Engineer: How does the starting nanobody sit on this plasmid stabilization protein from Actinomycetes?

Target: MTVVLGEHAVVDLRRVRDGYARVDPALSGNFADAFDTVISRIRAFAHGAPPVDGFPGLRRARMRRFPYGVFYRDLPAQDPVILVVRVVHGSRDTSRRHDH

Starting nanobody: QVQLQESGGGLVQPGGSLRLSCAASGLTFDEATMGWFRQAPGKEREFVAMISFTGFRTDYADSVKGRFTISRDNGKNTVYLQMDSLKPEDTAVYYCAALTGKPPRRTSESAYDSWGQGTQVTVSS

Modelled complex:
């Protein structure tokens, strides 16, 4: 199962990592490790995370120890692909209002 | 079964730049952490840089921070090391390494389970 990071997800991730690095470089590293961990979980259990209401095919996996959700699509195809769409802070998580 | 092939080494003057490449086969590259290590004559192999399988986590030895940049292209199963502002003390054989597990410390030589043959980098006036 292939996991692809969308352009917006890459921008989201860099913004969060750089923000933590300004506070404490160790937090930035821990965030990066938490992201690798959630990606491994999504790869192992693509349908394990809850679907996002009103957005067919979109799911949200929560990161451990950090207040971020990872939004992804399980793209139905001959070659199964997981597309990470966004990484959003819980206080800014407006998934019920998003177009995605 | 795993094969790692380094390239791009050579002789360069102090202040110069080189870009190393490591082509990988026989592993699931998009699940592997990749690292660069180096060994100067008479010294133990030391950590240079690592990049996680997503490319999001990177780490560098203090001696190369700000001068070296690790990157990867999962479409080409290749990891790169861009080396800028090279110094004579960077002279070494550079080794590519791969790790498919999840150990707590990815800067340790012992964590990596596959190794390339090495490519020589010589920084001399």
């Amino acid at each position: 199962m292939t996991v692809v990071l969308g352009e917006h997800a890459v921008v989201d991730l860099r913004r969060v990592r750089d923000g933590y690095a300004r506070v404490d470089p160790a937090l930035s590293g821990n965030f990066a490790d938490a992201f690798d961990t959630v990606i491994s979980r999504i790869r192992a259990f693509a349908h394990g995370a809850p679907p996002v209401d009103g957005f067919p095919g979109l799911r949200r996996a929560r990161m451990r120890r950090f207040p971020y959700g990872v939004f992804y699509r399980d793209l139905p195809a001959q070659d199964p692909v997981i597309l990470v769409v966004r990484v959003v802070h819980g206080s800014r998580d407006t998934s019920r209002r998003h177009d995605h | 079964q795993v094969q790692l092939q380094e390239s791009g080494g050579g002789l360069v003057q102090p202040g110069g730049s080189l870009r190393l490449s490591c082509a990988a086969s026989g592993l699931t590259f998009d699940e592997a952490t990749m690292g660069w290590f180096r060994q100067a004559p008479g010294k133990e192999r030391e950590f240079v840089a690592m990049i996680s399988f997503t490319g999001f986590r990177t780490d560098y030895a203090d001696s190369v921070k700000g001068r070296f940049t690790i990157s990867r292209d999962n479409g080409k199963n290749t990891v790169y090391l861009q080396m800028d502002s090279l110094k004579p003390e960077d002279t070494a054989v550079y080794y590519c390494a791969a790790l498919t597990g999840k150990p707590p410390r990815r800067t340790s030589e012992s964590a990596y389970d596959s190794w390339g043959q090495g490519t020589q980098v010589t920084v001399s006036s």

Analyst: Mostly through CDR2, against the target's helices. Numbering each chain sequentially, binder S52 and T54 hydrogen-bond to target D36, while F53, T54 and F56 cover a largely hydrophobic patch including target L13, F35 and I39. Binder E31 forms a salt bridge with target R43, R57 with D33, and R106 with D33 and D36. Every structure and binding verdict here comes from computation, with no experiment behind it.

Engineer: What does E31L/F53I do?

Analyst: The modelled interface deteriorates sharply. Leucine cannot keep CDR1's salt bridge to target R43, and isoleucine replaces the ring lying against target D36 and I39. No reliable placement emerges, so the starting design remains the template, our best so far.

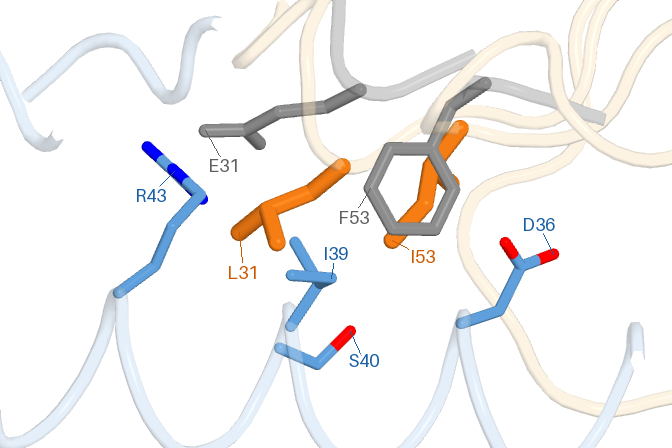
E31L/F53I near target D36, I39 and R43, with old side chains gray, new ones orange and target residues blue. Here and below, any dashes link polar atoms that lie close in one sampled model; the text counts only contacts that most of the models share.

Engineer: And E31R/F56L?

Analyst: This candidate scores above the template and replaces it. L56 keeps phenylalanine's contacts with target L13, R17, F31, A32 and F35, including the backbone hydrogen bond to R17, so a ring seems unnecessary there. Binder T54 gains packing against target D36. R31 still touches target R43 but trades a salt bridge for like charges, normally a penalty. Neither replacement can be credited alone.

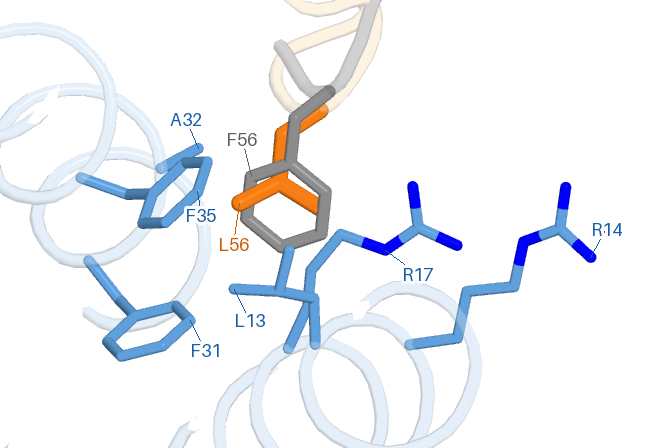
F56L beside target L13, R17, F31, A32 and F35.

Engineer: What about F53Y/L56D?

Analyst: It scores far below the template, with no dependable pose. Tyrosine adds a hydroxyl near target D36 and I39, while aspartate brings charge to leucine's hydrophobic site, where shedding water is probably costly.

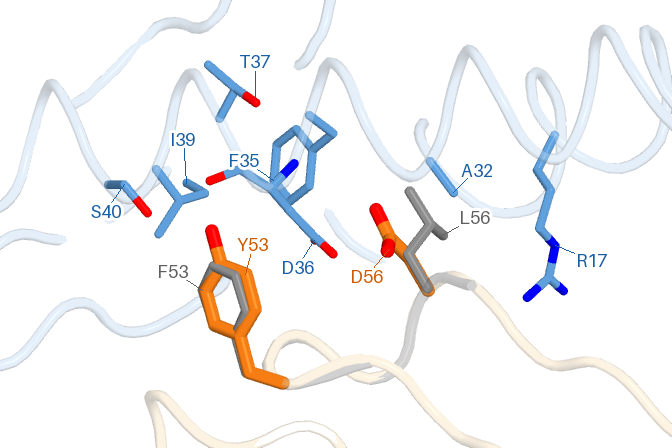
F53Y/L56D laid onto the earlier pose, near target R17, F35, D36 and I39.

Engineer: How does L56V/P103S fare?

Analyst: The modelled interface improves, and both replacements join the template. V56 retains the backbone bond to target R17 and contact with A32 and F35, though it no longer packs against L13, R17 or F31. Binder R57 gains packing against target D33. Position 103, in CDR3, has no stable target contact before or after. Smaller valine may let CDR2 settle better, but serine could act indirectly.

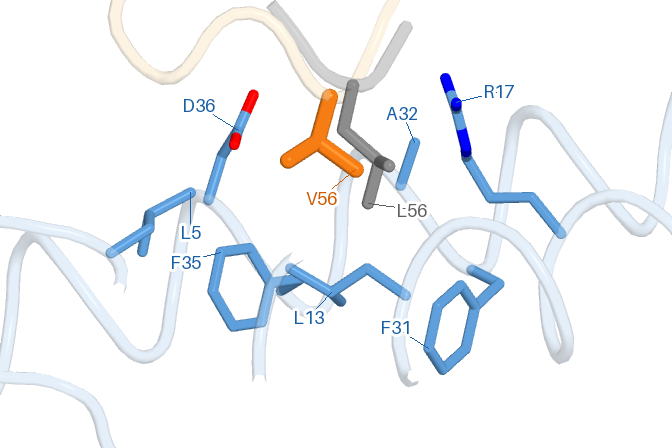
L56V among target L13, R17, A32 and F35.

Engineer: What happens with F53L/V56I?

Analyst: The candidate falls far below the template and its placement is uncertain. Both replacements stay hydrophobic, but leucine lacks the flat face presented to target D36 and I39, and isoleucine adds bulk by A32 and F35. Shape may matter as much as hydrophobicity.

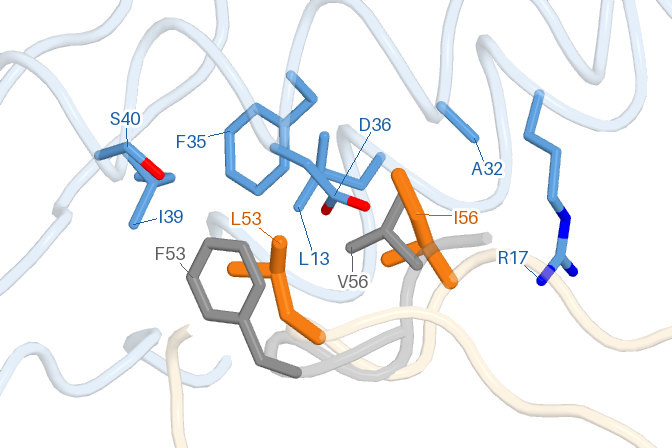
F53L/V56I near target A32, F35, D36 and I39.

Engineer: And D30T/F53R?

Analyst: The modelled interface deteriorates greatly, leaving no credible pose. In the template, binder D30 holds target R43 through a salt bridge and a backbone hydrogen bond. Threonine removes that charge. Arginine at 53 could in principle pair with target D36, but may cover I39 poorly.

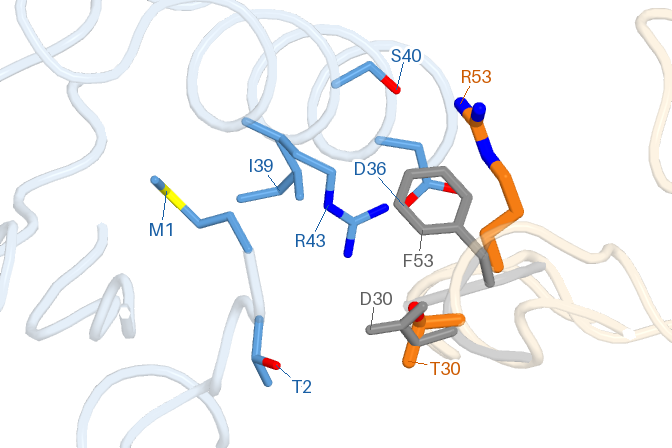
D30T/F53R laid onto the earlier pose, near target D36, I39 and R43.

Engineer: What comes of D30F/T54E?

Analyst: A score far below the template, without a trustworthy arrangement. Phenylalanine gives up the salt bridge to target R43. Binder T54 touches target F35 and I39 while hydrogen-bonding to D36, and glutamate would plausibly repel that aspartate.

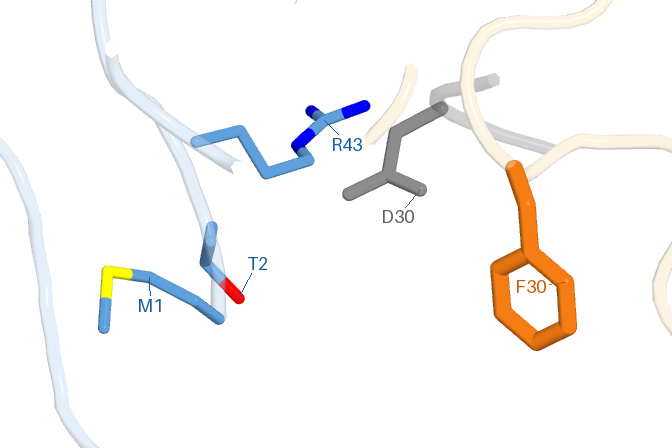
D30F laid onto the earlier pose, near target M1, T2 and R43.

Engineer: How about R31E/T54V?

Analyst: It also scores far below the template, with its position unresolved. Glutamate restores the starting charge opposite target R43. Valine resembles threonine in shape but lacks its hydroxyl, so losing the bond to target D36 is a possible cause, though not an isolated one.

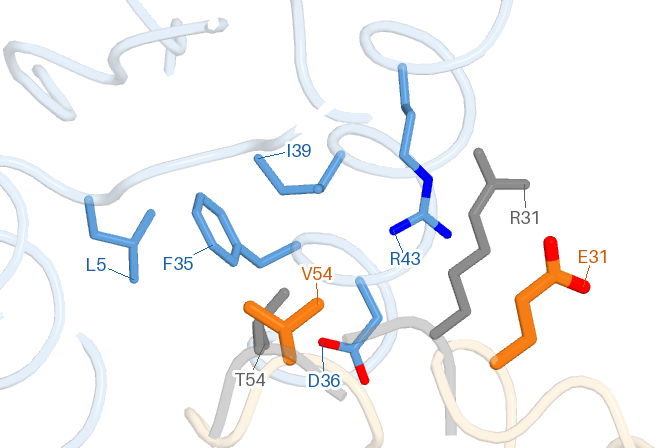
R31E/T54V near target F35, D36, I39 and R43.

Engineer: Where does F53G/R106K land?

Analyst: Far below the template, and no convincing complex forms. Glycine removes the side chain covering target D36 and I39 and loosens the loop. Lysine keeps CDR3's positive charge, but has less reach than the arginine paired with target D33.

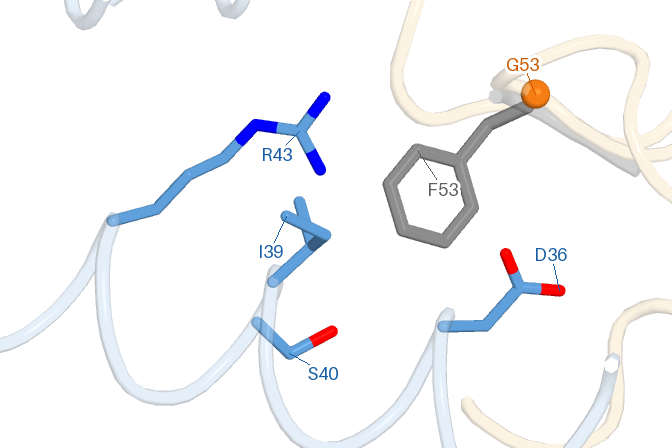
F53G beside target D36, I39, S40 and R43.

Engineer: What does R31E/L99N give?

Analyst: The modelled interface deteriorates severely, although a pose is retained. E31 touches target R43 and regains its salt bridge, while CDR3 position 99 makes no lasting target contact as either residue. These contacts don't explain the drop. Asparagine might unsettle the nanobody's own loop packing.

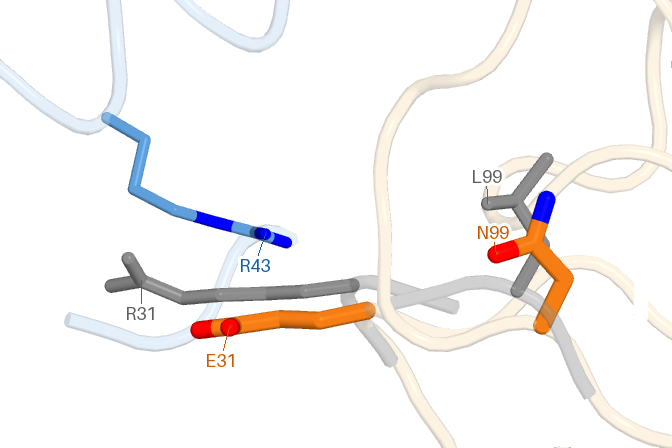
R31E/L99N shown with target R43.

Engineer: And R31W/V56K?

Analyst: This candidate scores far below the template and cannot be placed reliably. Tryptophan puts a bulky ring where arginine meets target R43. Lysine brings a long, charged chain to valine's site against target A32 and F35, probably a poor match.

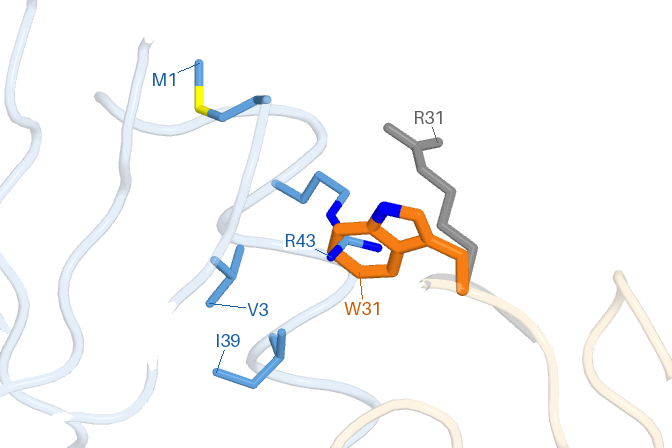
R31W laid onto the earlier pose, near target I39 and R43.

Engineer: How does F53W/V56I compare?

Analyst: The modelled interface deteriorates heavily, with no settled pose. Tryptophan keeps an aromatic face for target D36 and I39 but enlarges it, and isoleucine adds a carbon near A32 and F35. Crowding is conceivable at 53, whereas larger residues have already fitted at 56.

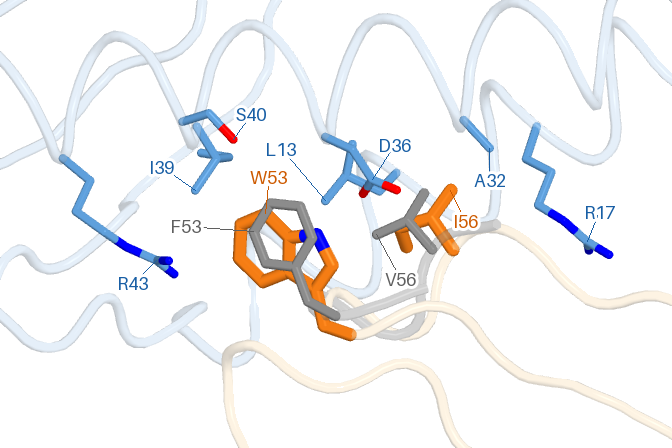
F53W/V56I near target L13, A32, D36 and I39.

Engineer: What about F53L/V56D?

Analyst: It scores far below the template, and the docking is unreliable. The ring against target I39 is gone again. Target R17 might seem a partner for aspartate, but its existing bond is a backbone one, and valine's side chain meets nonpolar A32 and F35.

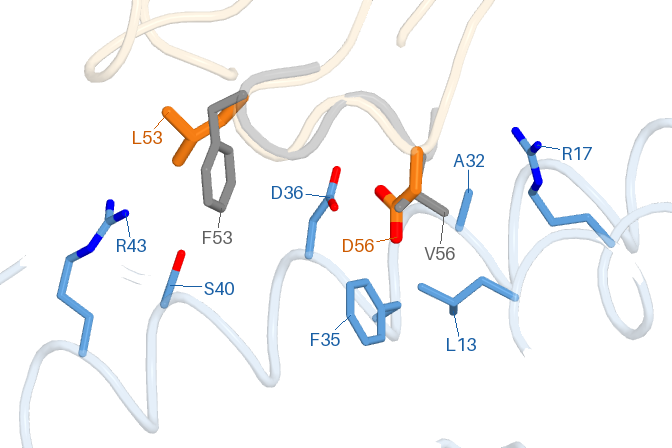
F53L/V56D laid onto the earlier pose, near target R17, A32, F35 and D36.

Engineer: And F53Y/G55K?

Analyst: The modelled interface deteriorates drastically, giving no clear placement. Tyrosine alters the ring against target D36 and I39. Binder G55 only grazes target R17, so lysine could bring like charges together or strain a turn that suits glycine.

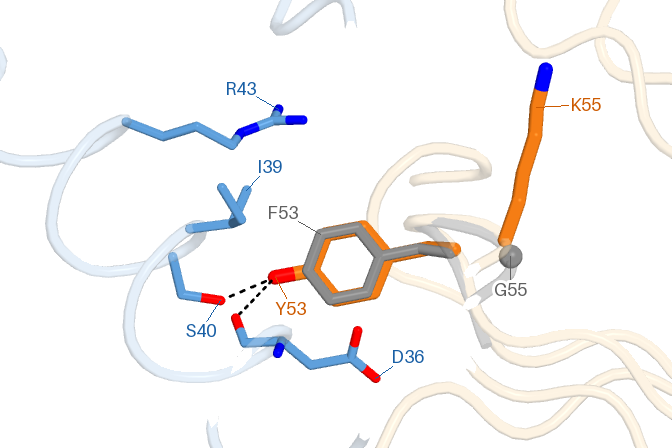
F53Y/G55K with target D36, I39, S40 and R43.

Engineer: What is the result for R31I/S52T?

Analyst: A score far below the template, again lacking a dependable pose. Isoleucine removes the like charge beside target R43. Threonine keeps a hydroxyl, but its extra methyl may disturb the hydrogen bond serine makes to target D36.

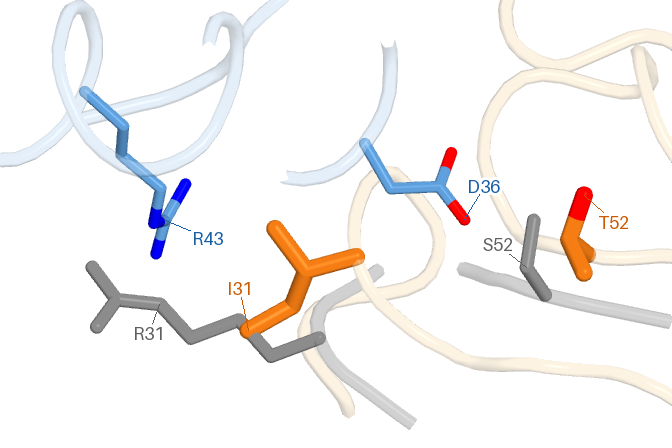
R31I/S52T beside target D36 and R43.

Engineer: How does F53L/V56T do?

Analyst: The modelled interface deteriorates steeply, and the pose is doubtful. Threonine matches valine's size but turns a polar group toward target A32 and F35. Leucine again displaces the ring at D36 and I39. F53L has now fared badly with three different partners, which casts suspicion on it.

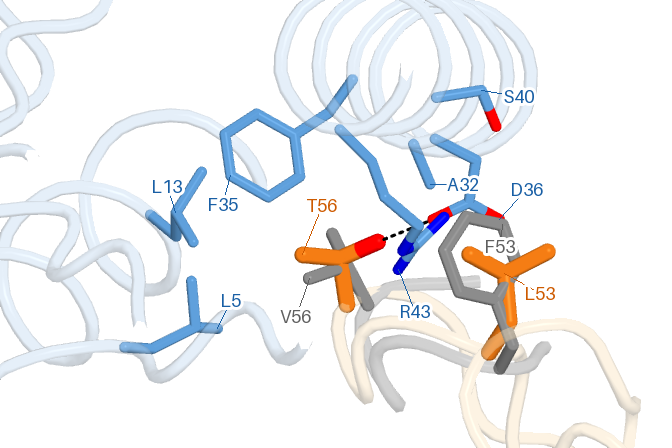
F53L/V56T near target A32, F35 and D36.

Engineer: And R57K/R106A?

Analyst: It scores far below the template, with no reliable complex. Both arginines form salt bridges with target D33, and R57 also hydrogen-bonds to the G29 backbone and rests against A32. Alanine cannot bridge, and lysine probably cannot reproduce arginine's several bonds.

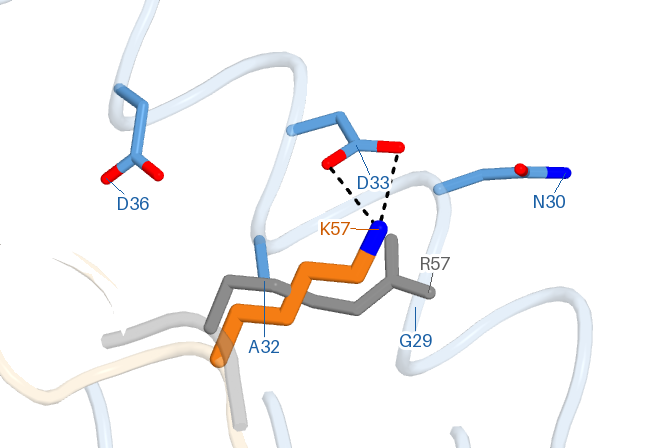
R57K near target G29, A32, D33 and D36.

Engineer: Which design comes out best overall?

Analyst: The one carrying E31R/F56V/P103S relative to the start. It scores far above the starting design, though its predicted interface is only moderately confident.

Final nanobody: QVQLQESGGGLVQPGGSLRLSCAASGLTFDRATMGWFRQAPGKEREFVAMISFTGVRTDYADSVKGRFTISRDNGKNTVYLQMDSLKPEDTAVYYCAALTGKSPRRTSESAYDSWGQGTQVTVSS

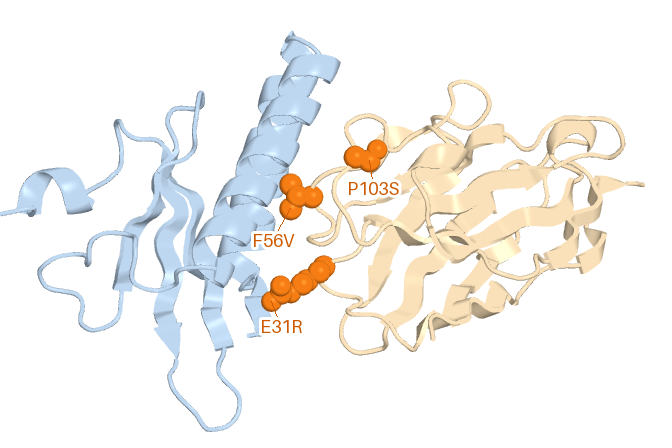
The final complex, target pale blue and binder pale orange, with side chains that differ from the start as orange spheres.

Engineer: So what does this target want from a binder?

Analyst: The predictions favor a CDR2 that pairs hydrophobic packing with precise polar bonds. That means small hydroxyl residues, S52 and T54, for target D36, phenylalanine at 53 over I39, and a compact hydrophobic residue at 56 against A32 and F35, with the backbone bond to R17 intact. Valine serves in the best design, and leucine also fits. Around this core, they favor binder R57 and R106 for target D33, and binder D30 for target R43. Binder R31 is tolerated beside R43 despite its charge.

They argue against charged or polar residues at 56, removing the hydroxyl at 54, weakening the arginine pair, and replacing F53, since every candidate that changes it scores far lower. Replacements always come in pairs here, so each single-position preference remains an inference.